Biochemist: The target is an SH3 domain-containing protein from an unclassified Sarcina, possibly just one domain of it, and the binder is a nanobody.

Target sequence: MSEFENNENIINDEELDEVAGGRGSSHHWKTVTCHVQRGYLALRSAPAYKRENELDQIYNGHQFKIRPDKRSGAYVWSKYHGIEGWTNSNYSR

Starting nanobody: QVQLVESGGGLVQAEGSLRLSCLVSGDVSDIDMIGWYRQAPGKQREFVARIFWDDRTLYADSVRGRFTISKDNSKKTLYLQMGSLQPEDTAVYYCRLASSREYWGQGTQVTVSS

Predicted structure:
Amino acid sequence: MSEFENNENIINDEELDEVAGGRGSSHHWKTVTCHVQRGYLALRSAPAYKRENELDQIYNGHQFKIRPDKRSGAYVWSKYHGIEGWTNSNYSR
Amino acid sequence: QVQLVESGGGLVQAEGSLRLSCLVSGDVSDIDMIGWYRQAPGKQREFVARIFWDDRTLYADSVRGRFTISKDNSKKTLYLQMGSLQPEDTAVYYCRLASSREYWGQGTQVTVSS
Repeated sequence: MSEFENNENIINDEELDEVAGGRGSSHHWKTVTCHVQRGYLALRSAPAYKRENELDQIYNGHQFKIRPDKRSGAYVWSKYHGIEGWTNSNYSR
Repeated sequence: QVQLVESGGGLVQAEGSLRLSCLVSGDVSDIDMIGWYRQAPGKQREFVARIFWDDRTLYADSVRGRFTISKDNSKKTLYLQMGSLQPEDTAVYYCRLASSREYWGQGTQVTVSS
């Protein structure tokens, strides 16, 4: 549905920034959606499962940005509500 | 029903100070992850500061050293002490609570004049 409905509008803002020459291609932000069955996906200050490193809670269906090129194990560098940190990439797509 | 109500905004001269408050009311057990955002006219809402259950704090670079976030868990109240205010700090300031879901306040206007 979304692919067919808005194909020309699928270009995300970070790809447009590429054209402007402001950033290298390997460092672009990609929009993903949180997919958790219950609870939340934590945005974390370190790529480890610890309550002490939780910076924010991302709820199912909420969108956020990731750097696909910046990973540590299952964790990917992410941005949500203006804060950068790590999220477990198994819970986004 | 959870409500977040900001207060303390107003008009202030550059280099002045203001203290914002956010009262959290309703059926919520804690304010363990709560913070401030702001939105200037024509701009996207941006992060300002957050305070956590263990009193750790996080600040946007643009406000670090000038603003201080704090909370009073017994009063369910979040505070933002804003010092050395500049015209660029002019915005509507919003309180946001992350507690099993997100809650937003209605905002309070801060206007910093030269």

How does it sit?

Structural biologist: The structures are computed, and every effect on binding is a judgment from the modelled interface, not a measurement. Numbering runs sequentially along each chain, without an antibody scheme. The nanobody's Arg50 and Arg96 form salt bridges with target Asp56, and its Asp32 forms one with target Arg51. Its Met33 and Phe52 rest against target Leu55, its Phe47 and Leu58 cover target Ile83, and CDR3 runs past target Gln57 and Tyr59.

Biochemist: What does R50G+S100E do?

Structural biologist: It is expected to reduce affinity sharply. Glycine removes the CDR2 arginine that pairs with target Asp56 and hydrogen-bonds to the Leu55 backbone. Ser100, in CDR3, has a backbone bond to target Gln57. The variant has no reliable pose, so its contacts are unknown, and the starting design remains the parent.

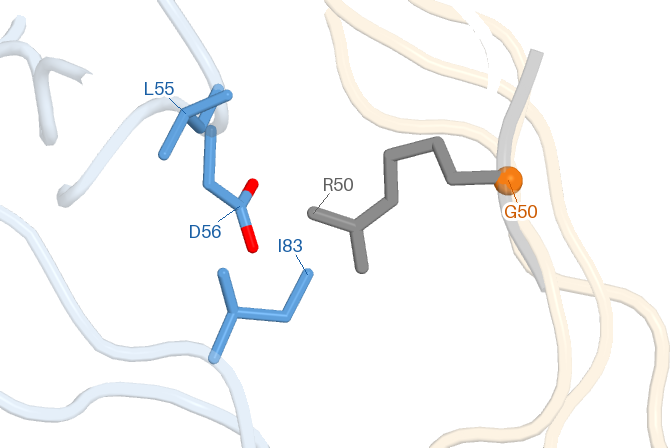
R50G on the parent's pose near target Leu55, Asp56 and Ile83, with the old side chain gray, the new orange and target residues blue. Throughout, dashed lines are the polar contacts of just the one model drawn; the discussion ignores those that don't recur across predictions.

Biochemist: And F52N+A98K?

Structural biologist: Expect a much weaker binder, with no dependable placement. Asparagine may be too small and polar to replace Phe52 against target Leu55, while lysine adds length and charge where Ala98 only grazes target Gln57 and Tyr59.

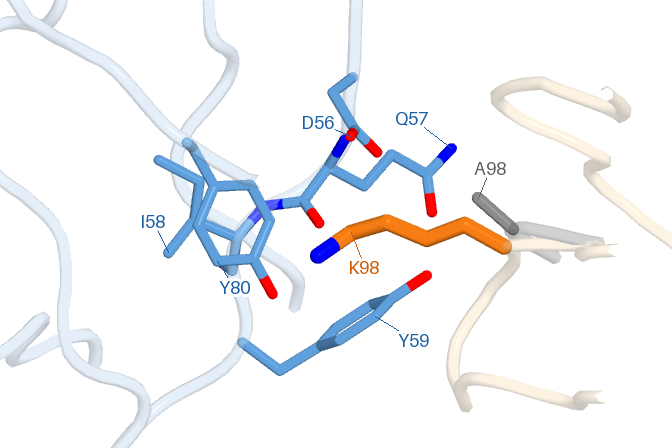
A98K on the parent's pose near target Asp56, Gln57 and Tyr59.

Biochemist: What about R50L+A98Y?

Structural biologist: That is expected to hurt badly, and the pose is again uncertain. Leucine cannot supply Arg50's salt bridge to target Asp56, and tyrosine may crowd position 98. Either could be responsible.

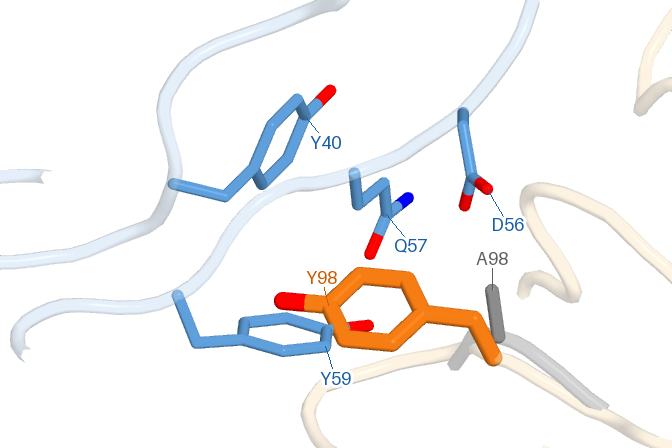
A98Y on the parent's pose near target Tyr40, Gln57 and Tyr59.

Biochemist: Next is R50G+R101S.

Structural biologist: A large drop in affinity is expected, without a trustworthy pose. Arg101 bonds to target Tyr59 through the backbone, which serine could in principle preserve. That points tentatively to Arg50 mattering in this parent.

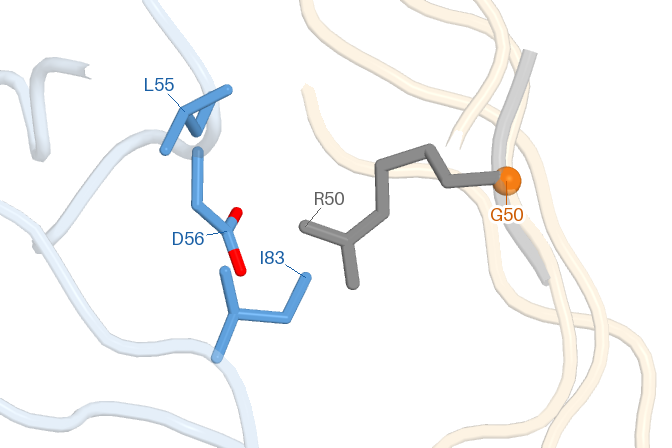
R50G on the parent's pose near target Leu55, Asp56 and Ile83.

Biochemist: How does M33R+R101W fare?

Structural biologist: It is expected to be a weaker binder. Met33, in CDR1, lies against target Leu55 and Asp56; arginine instead hydrogen-bonds to target Gln57 and Tyr59. Trp101 finds no lasting contact. The pose shifts, giving the framework new contacts but costing the nanobody its Asp32 salt bridge and Arg50's bond to the target backbone. The gains apparently don't cover the losses.

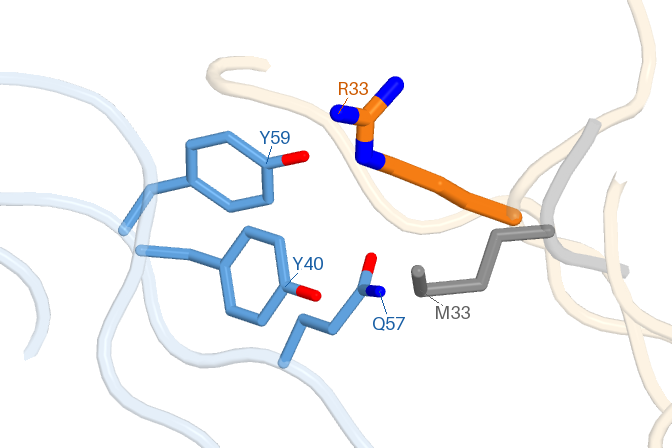
M33R near target Tyr40, Gln57 and Tyr59, with the parent laid onto the new pose.

Biochemist: And M33N+R96Q?

Structural biologist: This step is expected to hurt greatly, leaving no clear pose. Glutamine lacks the charge that CDR3's Arg96 offers target Asp56, and asparagine has less nonpolar surface than Met33 for target Leu55.

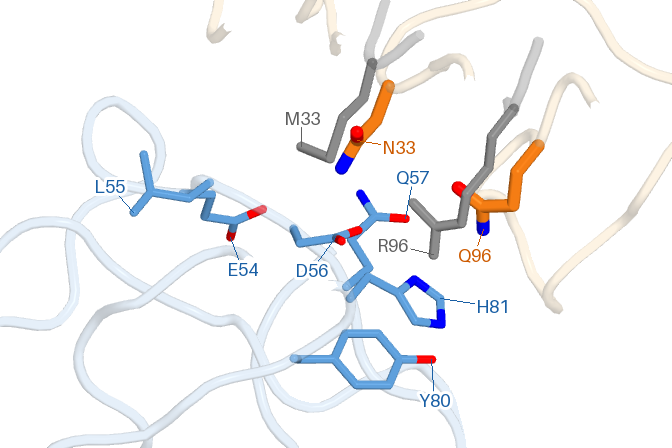
M33N+R96Q near target Leu55, Asp56 and Gln57.

Biochemist: What happens with D32N+M33F?

Structural biologist: Affinity is expected to fall, and the placement is unreliable. Asparagine gives up Asp32's charge pairing with target Arg51, and a rigid ring replaces flexible Met33. This step cannot separate the two.

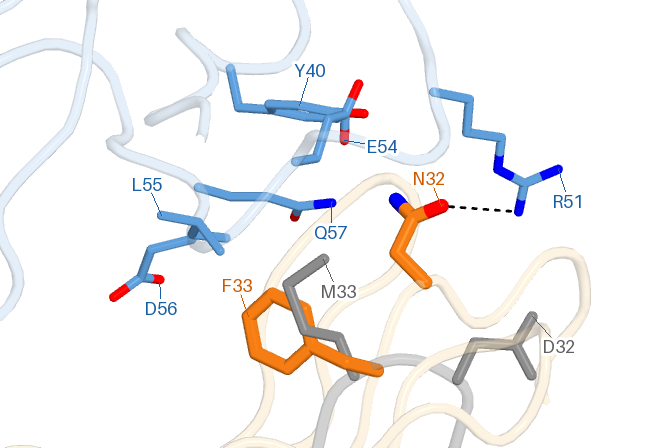
D32N+M33F near target Arg51, Leu55 and Asp56.

Biochemist: Then L58D+S100G?

Structural biologist: A far weaker binder is expected, with no settled pose. Aspartate puts a charge where CDR2's Leu58 meets nonpolar target Ile83, a likely mismatch. Glycine may also loosen the CDR3 backbone that bonds to target Gln57.

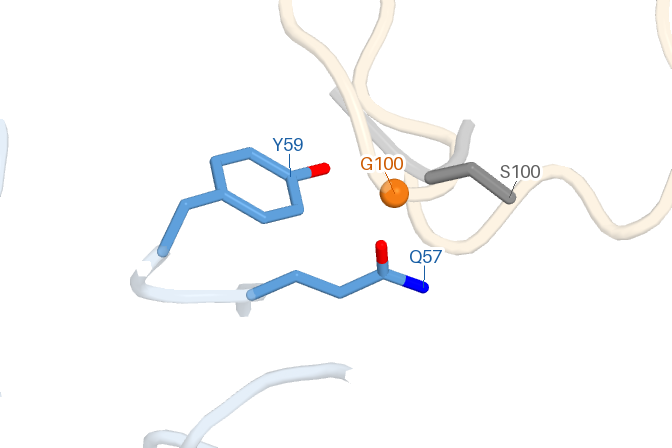
S100G on the parent's pose near target Gln57 and Tyr59.

Biochemist: How about F52K+L58A?

Structural biologist: The pair is expected to reduce affinity severely. No convincing pose emerges, but both swaps plausibly uncover the target's hydrophobic patch: lysine replaces the ring on Leu55, and alanine offers little to Ile83.

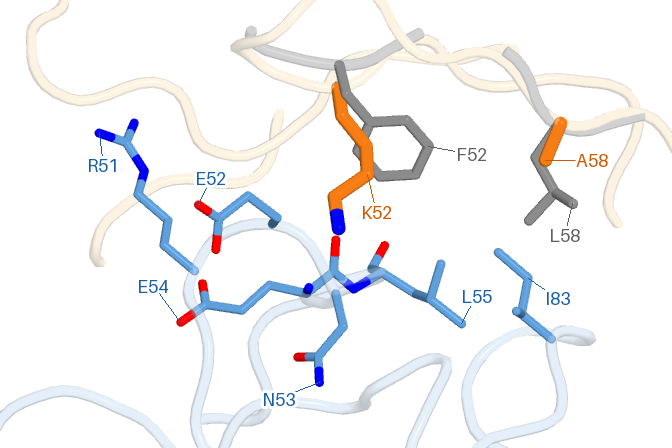
F52K+L58A on the parent's pose near target Glu54, Leu55 and Ile83.

Biochemist: And R56L+L58F?

Structural biologist: It is expected to hurt considerably, with the pose in doubt. Leucine cannot make the side-chain hydrogen bond from CDR2's Arg56 to the target Glu52 backbone. Phenylalanine is hydrophobic, but may be the wrong shape beside target Ile83.

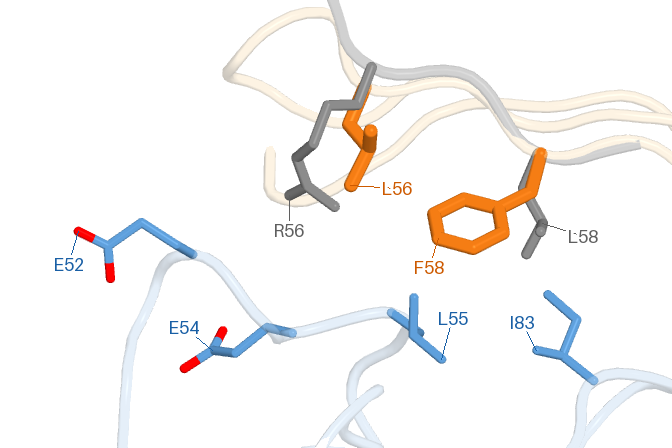
R56L+L58F on the parent's pose near target Glu52, Leu55 and Ile83.

Biochemist: What does D32N+T57I give?

Structural biologist: It is expected to enhance affinity, and becomes the parent. Asn32 trades the salt bridge for hydrogen bonds to target Tyr40 and Arg51, as an amide can both donate and accept. Position 57 makes no steady contact with either side chain. The pose shifts: nanobody Ser99 gains a backbone bond to target Tyr59, Glu102 bonds to target His62, and Met33 leaves target Asp56. D32N also appeared with M33F, so its value probably depends on its partner swap.

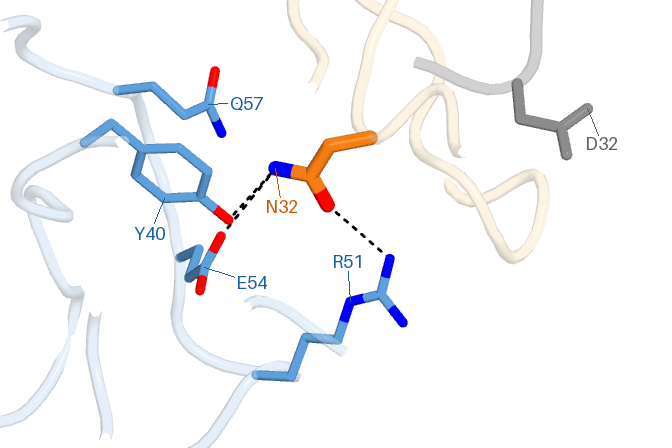
D32N near target Tyr40 and Arg51, with the previous parent laid onto the new pose.

Biochemist: On that parent, R101G+E102Q?

Structural biologist: Expect a much weaker binder, lacking a credible pose. Glu102 lies against target Tyr59 and bonds to His62, an arrangement that may need its charge. Arg101 now only brushes target Tyr59, but glycine could make the loop too flexible.

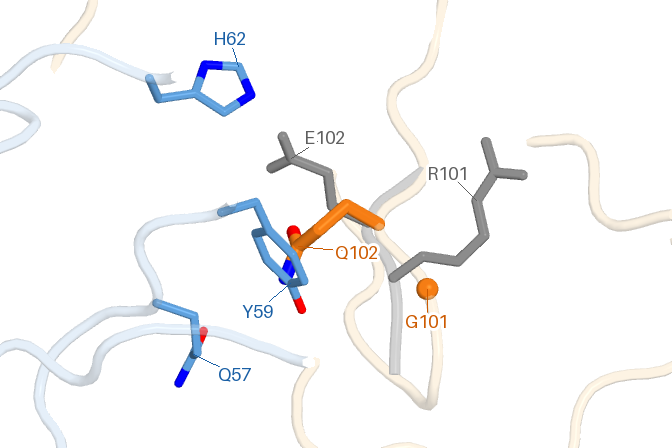
R101G+E102Q on the parent's pose near target Gln57, Tyr59 and His62.

Biochemist: And L58M+R101I?

Structural biologist: This is expected to help, and both swaps carry forward. Leu58 by now just skims target Leu55, whereas Met58 nestles against both Leu55 and Ile83, perhaps because its flexible chain reaches farther. Ile101 stays as marginal to target Tyr59 as arginine is. The contacts suggest methionine matters more, though neither swap is tested alone.

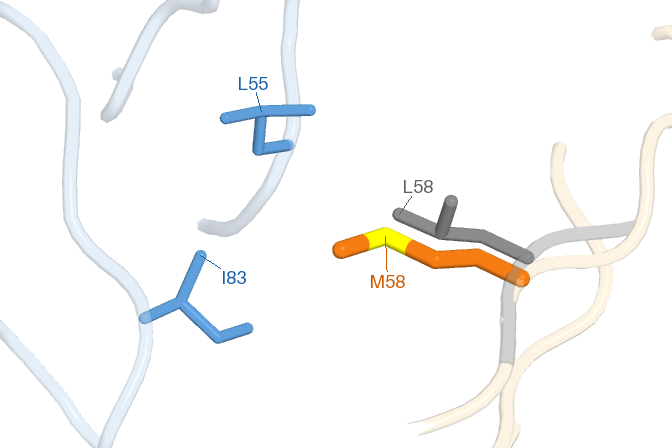
L58M near target Leu55 and Ile83.

Biochemist: What about N32T+F52Y?

Structural biologist: Affinity is expected to stay about the same, so the parent stands. Thr32 gives up the bonds to target Tyr40 and Arg51 and leans on Gln57. Tyr52 keeps a ring on target Leu55 and adds a hydrogen bond to its backbone, while nanobody Met58 loses target Ile83. Gains and losses may cancel.

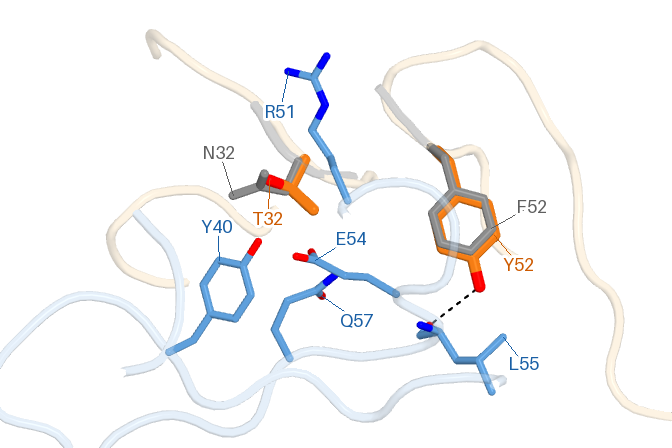
N32T+F52Y near target Tyr40, Arg51, Leu55 and Gln57.

Biochemist: Now R50G+S100E, on the current parent?

Structural biologist: Here it is expected to be a stronger binder, and it becomes the parent. Ser100 hardly reaches target Gly39 and Tyr59; the longer, acidic Glu100 forms a salt bridge with target Arg38, bonds to the Gly39 backbone and touches Met1. Gly50 surrenders Arg50's contacts, but nanobody Phe52 and Arg56 gain target Glu54, and Arg96 gains a bond to target Gln57. The same pair is expected to hurt badly in the starting design, so the intervening swaps presumably set up a pose that can use it.

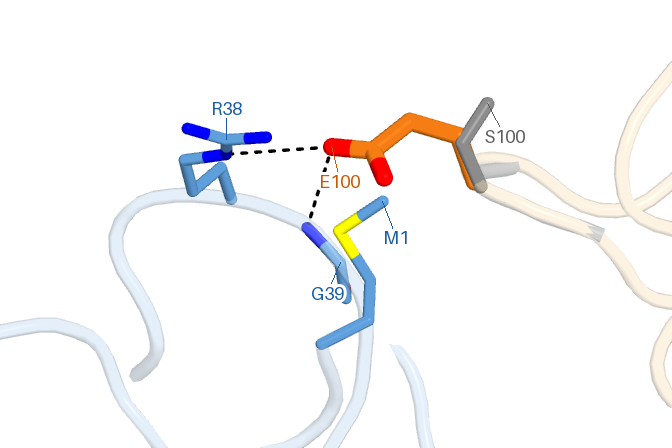
S100E near target Met1, Arg38 and Gly39.

Biochemist: And M33F+E100G?

Structural biologist: That is expected to reduce affinity steeply, with no reliable pose, so the parent stays. Glycine removes the side chain that pairs with target Arg38. Met33 barely reaches target Gln57 here, but phenylalanine could still be awkward to accommodate.

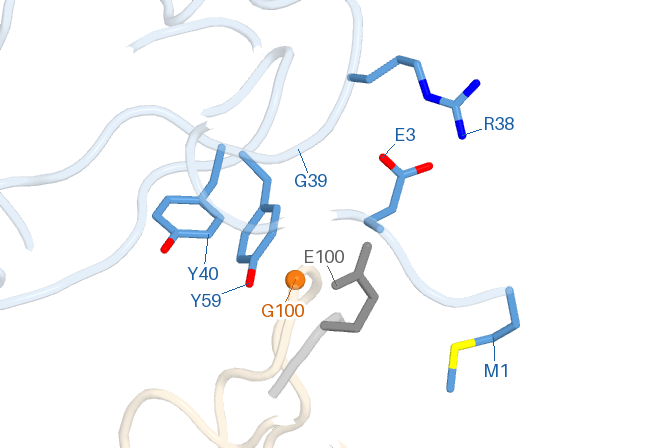
E100G near target Met1, Arg38 and Gly39.

Biochemist: Which design comes out best?

Structural biologist: The one carrying D32N+R50G+T57I+L58M+S100E+R101I. It is expected to be a far stronger binder than the start, and its interface is confidently predicted.

Final nanobody: QVQLVESGGGLVQAEGSLRLSCLVSGDVSDINMIGWYRQAPGKQREFVAGIFWDDRIMYADSVRGRFTISKDNSKKTLYLQMGSLQPEDTAVYYCRLASEIEYWGQGTQVTVSS

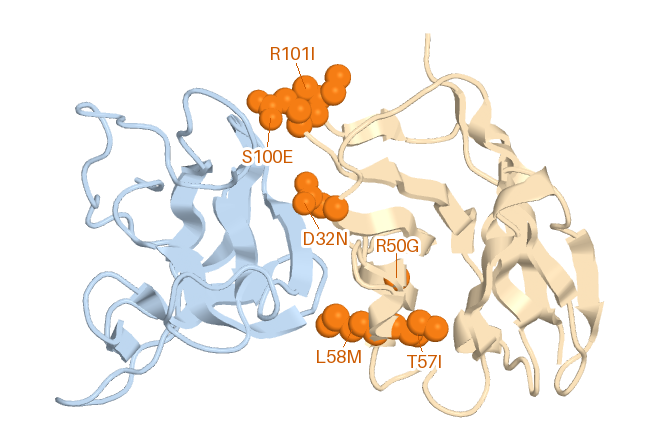
The final complex, with the target pale blue, the nanobody pale orange and side chains that differ from the start as orange spheres.

Biochemist: So what does this target want from a binder?

Structural biologist: The predictions favor hydrophobic cover for the target's Leu55 and Ile83: an aromatic ring at nanobody position 52, methionine at 58 and framework Phe47. Framework Tyr37 and Trp104 flank target His81, and nanobody Trp53 rests on target Arg51.

Around that core, they favor matched polar partners: nanobody Arg96 for target Asp56 and Gln57, Glu100 for target Arg38, Glu102 for target His62, and Arg56 for the backbone of target Glu52 and Glu54. Nanobody Asn32 suits target Tyr40 and Arg51, though threonine is tolerated alongside Tyr52.

They disfavor variants with nonaromatic residues at 52, aspartate, alanine or phenylalanine at 58, large side chains at 98, replacements for Met33, or glycine at 100 or 101. Every step changes two residues, so these individual preferences are inferences. Context matters too: Arg50 looks dispensable only in the later design, with Glu100 alongside.